# Fitting a minibinder to a nucleoside-diphosphate-sugar epimerase

This site on a nucleoside-diphosphate-sugar epimerase from Rhodospirillales poses a problem of mixed chemistry. Greasy helical surfaces lie beside an exposed strand edge, with arginines and lysines around them. A binder has to cover the nonpolar surface without leaving polar groups buried and unpaired.

Target sequence: MRGIVAVTGATGFVGAALTARLLAEGWRVRILTRRLPQAVLGPDRHVEIVLGDLDDRDALHRLVSGATAIIHCAGVVKALSPAEFATVNAGGTECLLAEAAREPAARLIHISSLAARAPHLSPYAASKRAAEEMVEARAGQRDWVILRPPAIYGPGDRELLPLFQAAKLGLVTYPAARNARVSVVHVTDLAAAIAALLDTPAWQERLIEIDDGAPAGHDWVGILSALAGACGRSPVGIRVPRPLFLPIAAAASLRASLIRRPMVLSLAKVAELYHPDWVAGGPRLTEMVNWQPAFGLAEGFRDTAAWYRRHSLL

Starting minibinder, 69 residues: MSFIAIFLFFFRNKDGKLVLLAYVYDSDIDDEELRKKLQEAFLEKFKKYAEGNPKAEEMYRRLAELWRR

Backbone model:
């Protein structure tokens, strides 16, 4: 058996795909979770469960003890308050690093986000940047790397599901800047990239933005074309300009308040949605590790739609 | 990255009046029970407004099938 990989966030969308990949490659996997996973990881003796969360010092100690590598995926991408983003994403990272100091030989892969490039756009973005700064300040002399994925999609994703459903119905209405471009990555390609980093003896870059092999990202013409291929018909695409989007979002927020569950649409969320450039840049992961993305946008969307259909979601 | 999708439906009701129905999916809502309640409330409204318009009734059925999960 290979060494032990400690994973936070193993039951989340990315962490589950990563854990499955690591097990398939012969790693021993140790996960931190607040509750026993149902069947997501299986009863394999190569999976060790540590019950606790990111503020549980004894659990974090057990998680990192004797680990060859630590992969920190835990965090929130949605929260009801700025404080929750900061507590989980930055505070949780600080707690993990404090216990990891007792294991200085363990390599660290920190899963950030492309959002960290622009911390002023939202509380989420600010929290991811703050977590990166904790890694930079406190990882010590160990091998460490910060990986910034863009929008992640694929089997199991709930974020892009409504986009596919809208495409199947024939009309895709989307809030975006004119000429917006975004990078994306399929979740299995991200899991493979992380696994390839573990197989690489030395990391020459400390910060890597990852994509799907499209160096200029994708515009909405490309996204709509991929949806058409995946859903079997060409939807009509309608871009919603920012001034029109705010009344629509305000009406939805008011309705949610009347149901006693407020939906909070902040200027920061609008700023993220209308930011025109979410294209990954900088040093290319394909030039540093033995890894190539397997899914371009068209193939990735077809794969994802097939999963949705098998699960009666599309 | 946060994601918001908008579902729009535009048709005439049984009285000949123009109806616009919009549903905003907000990815910041990850409570599955709340999401199902919001979707069911929208579908009930859609069904009532689509009554008497065969094309709107067909679109209602397609949306309801998609959201039954």
């Amino acid at each position: 058996m290979r060494g032990i990989v400690a994973v936070t966030g193993a039951t989340g969308f990315v962490g589950a795909a990563l854990t499955a990949r690591l097990l398939a490659e012969g790693w021993r996997v140790r996960i931190l979770t607040r509750r026993l996973p149902q069947a997501v990881l299986g009863p394999d003796r190569h999976v060790e469960i540590v019950l606790g969360d990111l503020d549980d010092r004894d659990a974090l100690h057990r998680l990192v003890s004797g680990a060859t590598a630590i992969i920190h995926c835990a965090g929130v991408v949605k929260a009801l308050s700025p404080a929750e983003f900061a507590t989980v994403n930055a505070g949780g990272t600080e707690c993990l690093l404090a216990e990891a100091a007792r294991e200085p030989a363990a390599r660290l892969i920190h899963i950030s986000s492309l959002a960290a490039r622009a911390p002023h756009l939202s509380p989420y973005a600010a929290s991811k940047r703050a977590a990166e700064e904790m890694v930079e300040a406190r990882a010590g002399q160990r091998d460490w790397v910060i990986l910034r994925p863009p929008a992640i999609y694929g089997p199991g994703d709930r974020e892009l599901l409504p986009l596919f459903q809208a495409a199947k119905l024939g009309l895709v209405t989307y809030p975006a800047a004119r000429n917006a471009r975004v990078s994306v990555v399929h979740v299995t390609d991200l899991a493979a990239a992380i696994a390839a980093l573990l197989d690489t003896p030395a990391w020459q870059e400390r910060l890597i933005e990852i994509d799907d092999g499209a160096p200029a990202g994708h515009d909405w013409v490309g996204i709509l074309s991929a949806l058409a291929g995946a859903c079997g018909r060409s939807p009509v695409g309608i871009r919603v300009p920012r001034p029109l989007f705010l009344p629509i979002a305000a009406a939805a927020s008011l309705r949610a308040s009347l149901i006693r569950r407020p939906m909070v649409l902040s200027l920061a969320k609008v700023a993220e949605l209308y930011h025109p450039d979410w294209v990954a840049g900088g040093p290319r992961l394909t030039e540093m590790v033995n890894w190539q993305p397997a899914f371009g946008l068209a193939e990735g969307f077809r794969d994802t739609a097939a999963w949705y259909r098998r699960h009666s979601l599309l | 990255m946060s994601f918001i999708a908008i579902f729009l439906f535009f048709f005439r009701n049984k009285d000949g009046k123009l109806v616009l129905l919009a549903y905003v999916y907000d990815s910041d809502i990850d409570d599955e029970e709340l999401r199902k309640k919001l979707q069911e409330a929208f579908l009930e409204k859609f069904k009532k407004y689509a009554e008497g318009n065969p094309k709107a009734e067909e679109m209602y059925r397609r949306l309801a099938e998609l959201w039954r999960r």

All structures here are modelled, and each change in binding is a prediction from the modelled interface, not a measurement. Each candidate is made from and compared with the parent, the best design so far. Substitutions always refer to the binder.

## 1. A5Y and A41E

A5, in the loop before the binder's first strand, touches only target P162. A41, in its first helix, has no steady target contact.

Predicted affinity rises, and this candidate becomes the parent. Y5 packs against target P162, L163, A166 and T173 and hydrogen-bonds to T173, including its backbone. Tyrosine offers a broad ring with a polar tip, which suits a greasy patch beside a strand edge. E41 makes no steady contact, so Y5 is the likelier cause, although the substitutions are not tested separately.

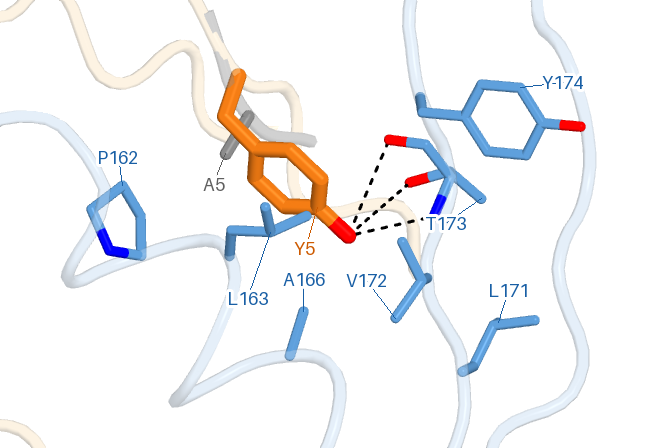
A5Y near target P162, L163, A166 and T173, with the old side chain gray, the new one orange and target residues blue. Dashes in these pictures mark polar contacts in a single prediction; some don't hold up in repeat predictions, and the text doesn't count them.

## 2. Y5P and D26P

Y5 holds its new contacts around target T173, while the loop residue D26 forms a salt bridge with target K269.

The result is a large predicted loss, and the parent stays. The model cannot place this binder with confidence. Proline constrains the backbone and supplies neither a hydroxyl nor a charge, so either substitution could be responsible.

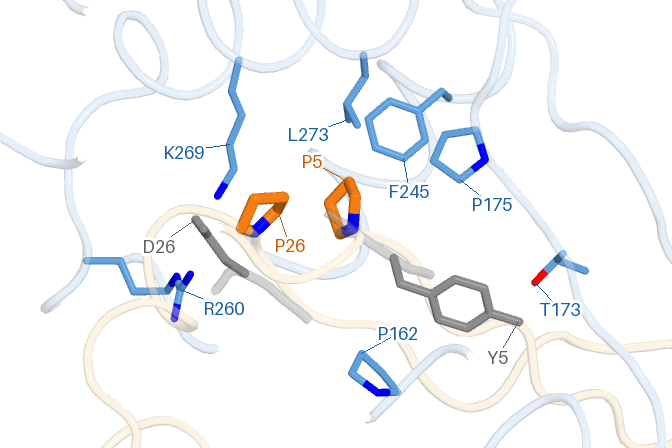
Y5P and D26P laid onto the parent's pose, with target P162, T173 and K269.

## 3. Y5Q, I6V, D28A and K45E

Next to Y5, I6 makes a backbone hydrogen bond to target T173 and packs on F245 and I248. Binder D28 contacts target K78 and pairs with K269, and binder K45 sits near the like-charged target R255.

Predicted affinity falls sharply, so none is kept. Q5 retains much of the packing and the bond to the T173 backbone, but loses its other hydrogen bonding to that residue. V6 no longer reaches target I248, and A28 gives up its salt bridge. E45 gains one with target R255, which apparently cannot offset the combined losses.

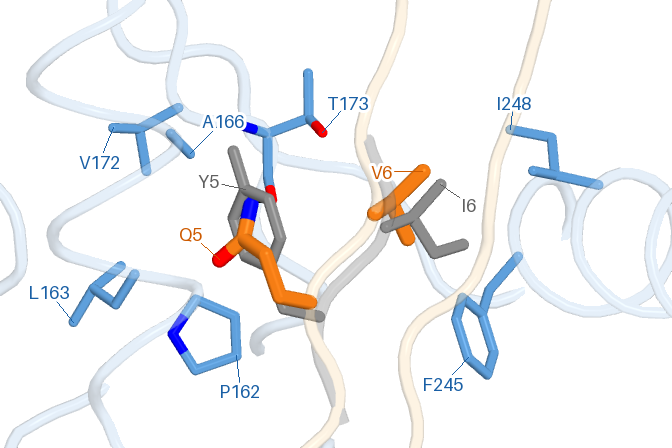
Y5Q and I6V among target P162, L163, T173, F245 and I248.

## 4. Y5S and R62K

Y5 spans target P162 to T173. R62, in the binder's second helix, packs on target L169 and hydrogen-bonds to the backbone of K168.

This pair is predicted to weaken binding greatly and is discarded. S5 touches only target P162, as alanine did: serine has a hydroxyl, but probably too little reach to use it here. K62 keeps its packing but loses the hydrogen bond, which may add to the cost.

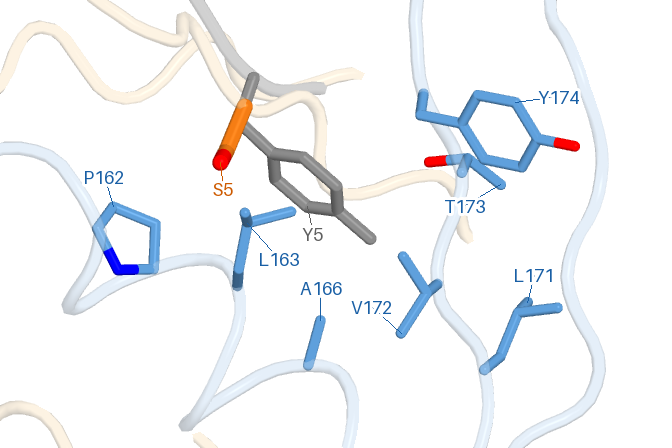
Y5S beside target P162, L163, A166 and T173.

## 5. L38E

L38, in the binder's first helix, has no steady contact with the target.

Predicted affinity is higher, and E38 joins the parent. The glutamate lies against target R260 and forms a salt bridge with it. Contacts also shift at both ends of the binder, but this lone substitution accounts for the gain, probably by giving a target arginine an acidic partner.

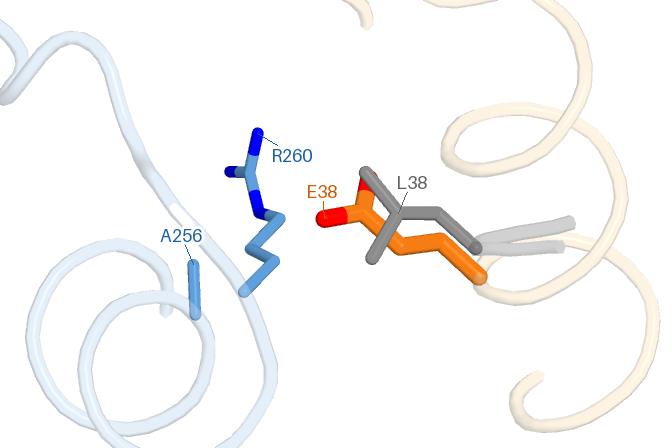
L38E with target A256 and R260.

## 6. M1L, Y5N, I6F and M59W

M1 packs on target W278 and makes a backbone hydrogen bond to Y124. Y5 and I6 both bond to target T173, and M59 rests on target L169.

Predicted affinity is much lower, and the parent is unchanged. L1, F6 and W59 each find additional nonpolar neighbours. However, N5 leaves the tyrosine's patch for target L265, and the hydrogen bonds from binder positions 1, 5, 6 and 62 disappear. Extra greasy contact seems a poor exchange for them, though no single substitution can be blamed.

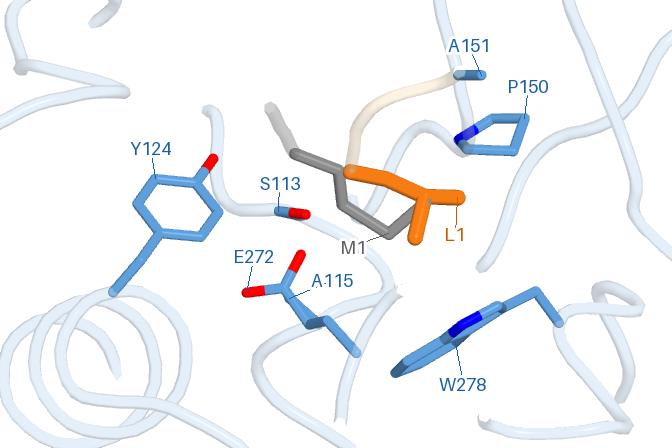
M1L near target Y124, P150, A151 and W278.

## 7. E38D and E41L

E38 pairs with target R260, while E41 has no steady partner.

Predicted affinity falls, and neither is retained. The shorter D38 loses the salt bridge and only grazes target A256, while L41 picks up target I259. The missing charge pair is a plausible cause, but the leucine may contribute too.

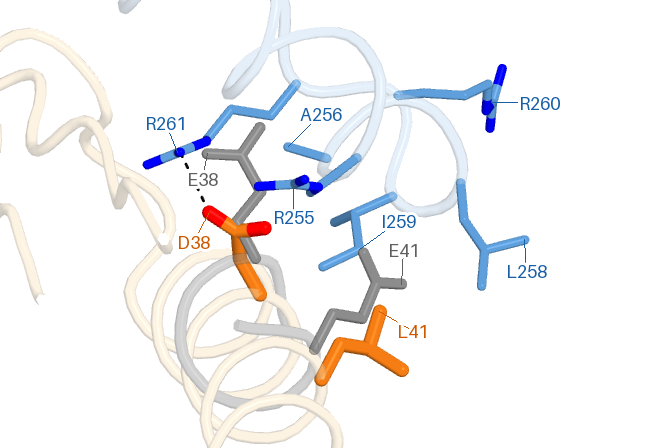
E38D and E41L alongside target A256, I259 and R260.

## 8. Y5E and I6E

Both old residues bond to target T173, with Y5 packing toward P162 and I6 toward F245 and I248.

The substitutions bring a steep predicted loss and are dropped. No reliable binding position emerges. Carboxylates are costly to remove from water, and these largely nonpolar surfaces probably offer little compensation.

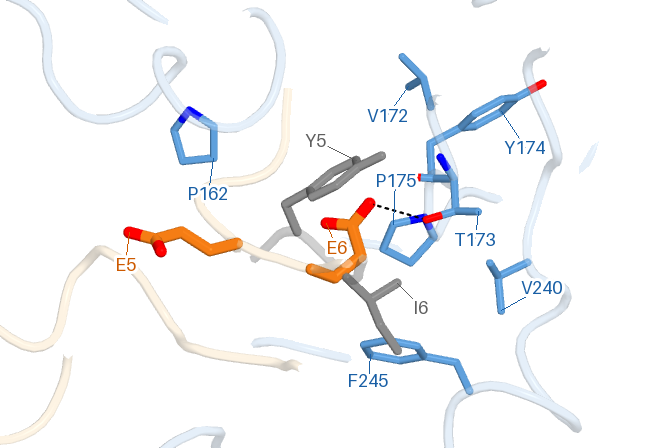
Y5E and I6E with target P162, T173 and F245.

## 9. D28E and E38D

D28 lies against target K78, and E38 pairs with target R260.

Predicted affinity is essentially unchanged, so the parent stays. E28 adds a salt bridge to target K269, and D38 now pairs with target R261. Aspartate at position 38 can therefore find a partner, unlike in candidate 7. This basic surface seems to allow several arrangements, although opposing effects of the substitutions could also cancel.

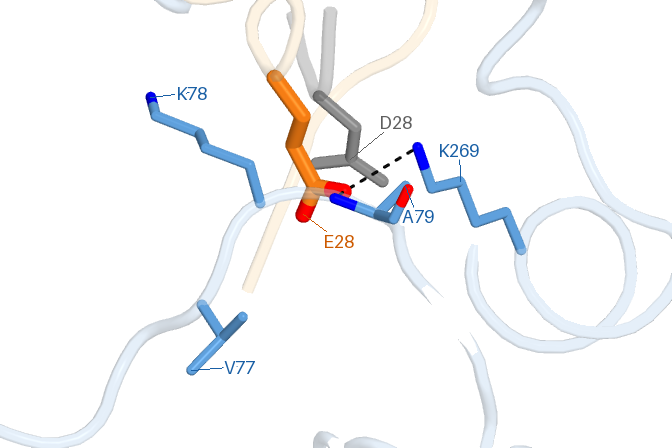
D28E near target K78 and K269.

## 10. I6V, L8I, I29N and L34E

I6 and L8 both make backbone hydrogen bonds to target T173, and I6 packs on F245 and I248. Binder I29 only brushes target R260, while L34 packs against it.

Together these are predicted to strengthen binding, and all four enter the parent. V6 keeps its backbone bond and target F245. I8 loses its backbone bond but takes over the contact with target I248. N29 meets target R261, and E34 packs on target S257 and forms a salt bridge with R260.

Replacing greasy residues beside arginines with polar ones makes chemical sense, but the credit belongs to the set. I6V also appeared in candidate 3, where no neighbouring substitution covered target I248.

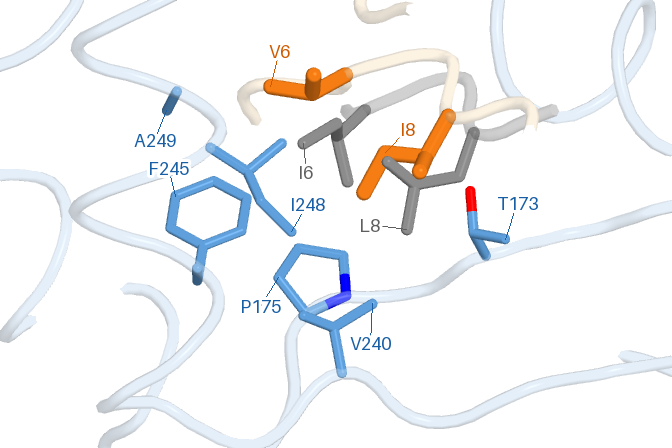
I6V and L8I against target T173, F245 and I248.

## 11. L63R

L63, in the binder's second helix, packs on target L169.

Predicted affinity drops steeply, and leucine stays. The modelled complex is too uncertain to assign contacts. Arginine probably disrupts a nonpolar contact while bringing positive charge to an already basic region. It could also disturb the binder's own packing.

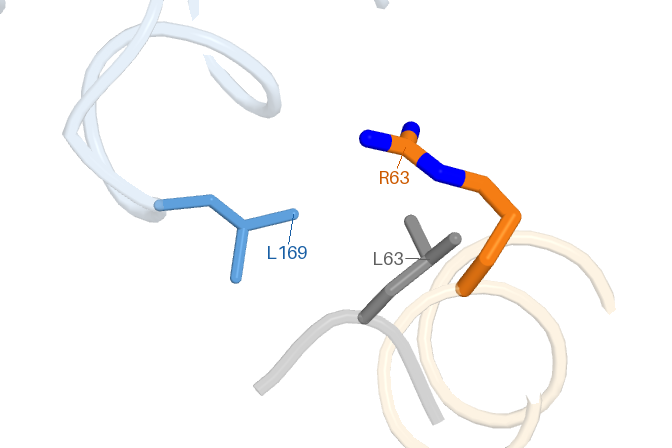
L63R beside target L169.

## 12. Y5F and N29D

Y5 packs on target P162, L163 and A166 and bonds to T173. N29 rests against target R261.

A large predicted loss leaves the parent in place, even though D29 gains a salt bridge with target R261. F5, lacking the hydroxyl, loses target T173 and A166 and settles against L160, P162 and L163. This suggests that the hydroxyl positions the ring, though N29D is not ruled out as a cause.

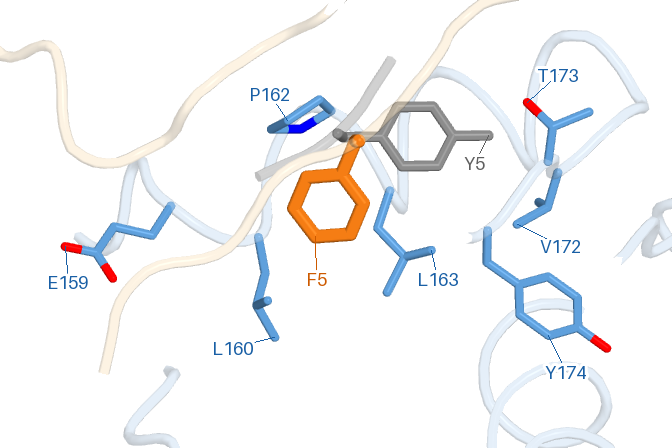
Y5F among target L160, P162, L163 and T173.

## 13. E34D and L66S

E34 pairs with target R260. L66, near the binder's end, packs on target Q165, L169 and L314.

Binding is predicted to be far weaker, and both are rejected. D34 switches its salt bridge to target R261, while S66 scarcely reaches target Q165. Since the acid still has a partner, lost leucine packing is the likelier explanation, although binder D26 also loses its own bridge to R261.

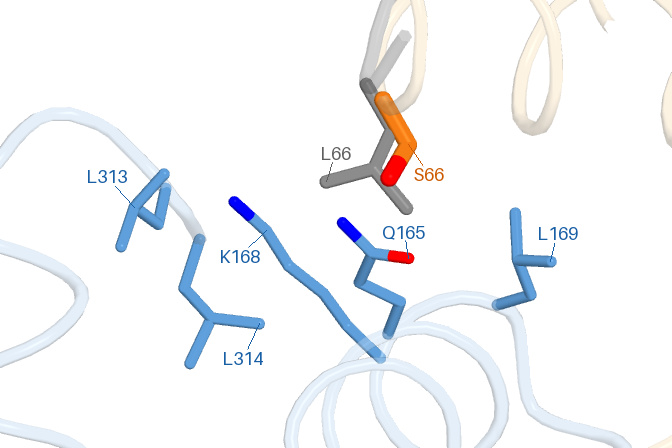
L66S near target Q165, L169 and L314.

## 14. F3Y, I4V, Y5F and I8L

F3 packs on target L160 and L273, and I4 on target V264, L265, K269 and L273. Y5 bonds to target T173, while I8 touches T173 and I248.

Predicted affinity falls a long way, so the parent stands. Y3 and V4 trade some neighbours for others, L8 loses target I248, and F5 again moves from T173 toward L160. Each change looks conservative, yet together they rearrange the whole segment's contacts.

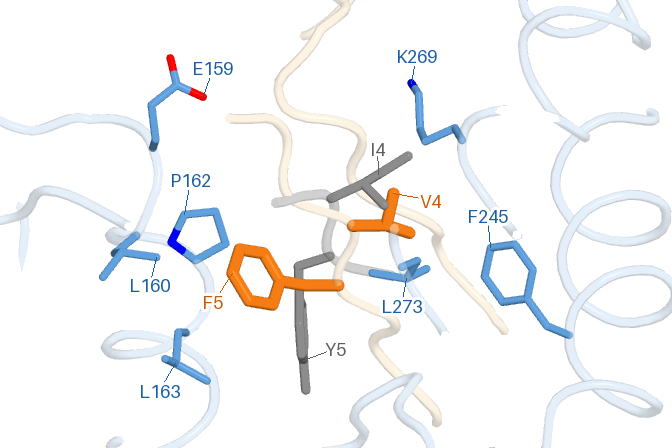
Y5F and I4V with target L160, P162, F245, K269 and L273.

## 15. F7M, L20P, E34Q and L66A

F7 covers target P162, Q165, A166 and L169, and L20 touches target I248. E34 pairs with target R260, while L66 packs on target Q165, L169 and L314.

Predicted affinity is far lower, and nothing carries forward. M7 keeps only target P162 and A166, Q34 loses the salt bridge, and A66 makes little contact. P20 still touches target I248, but proline may strain the binder's second strand. Any of these could contribute.

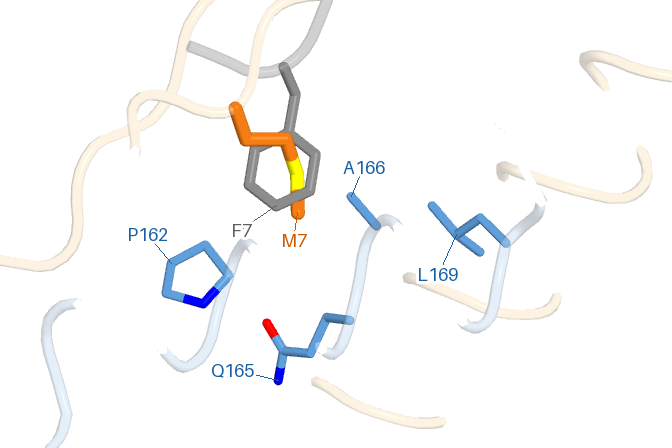
F7M against target P162, Q165, A166 and L169.

## 16. Y5F and M59A

Y5 bonds to target T173, and M59 packs on target L169.

The pair is predicted to weaken binding substantially and is not kept. A59 has no steady contact, and F5 once more abandons target T173. Y5F is never tested alone, but the same shift accompanies a large predicted loss with each set of companions, which points to the hydroxyl.

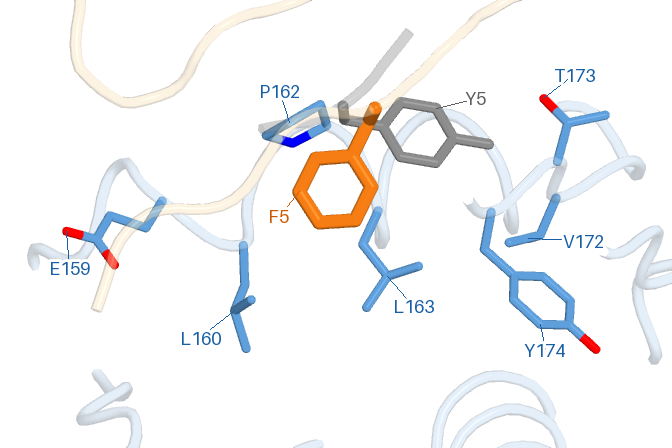
Y5F near target L160, P162, L163 and T173.

## What this target wants from a binder

The best design is candidate 10, carrying A5Y, I6V, L8I, I29N, L34E, L38E and A41E. Its interface is modelled with confidence, and its predicted affinity is far above that of the start.

Final sequence: MSFIYVFIFFFRNKDGKLVLLAYVYDSDNDDEEERKKEQEEFLEKFKKYAEGNPKAEEMYRRLAELWRR

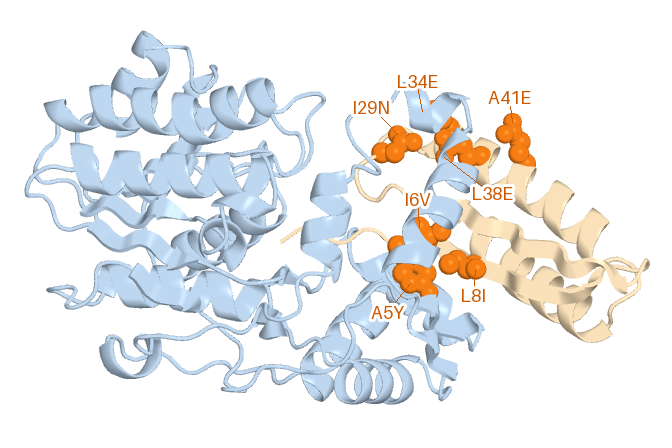
The final complex, with the target pale blue, the binder pale orange and side chains that differ from the start as orange spheres.

The predictions favor tyrosine at binder position 5, with its ring on target P162, L163 and A166 and its polar tip able to bond to T173. Beside it, they favor a strand that hydrogen-bonds to T173 through the backbone at position 6, with branched nonpolar residues at 6 and 8 covering target F245 and I248. Binder F3 and I4 extend this packing to target L273.

Around target L169, the preferred design keeps substantial nonpolar side chains: F7, M59, L63 and L66. Facing target R255, R260 and R261, it uses polar ones, with asparagine at 29 and glutamates at 34 and 38. Single substitutions directly support only E38 and L63; the other preferences are inferred from combinations.

The predictions argue against replacing Y5, even with phenylalanine, putting charges into the nonpolar patches, or trimming the side chains around target L169. Prolines near the interface also appear only in candidates with large predicted losses. An added salt bridge never makes up for disturbing Y5 in these models, so the central packing and hydrogen bonds come first.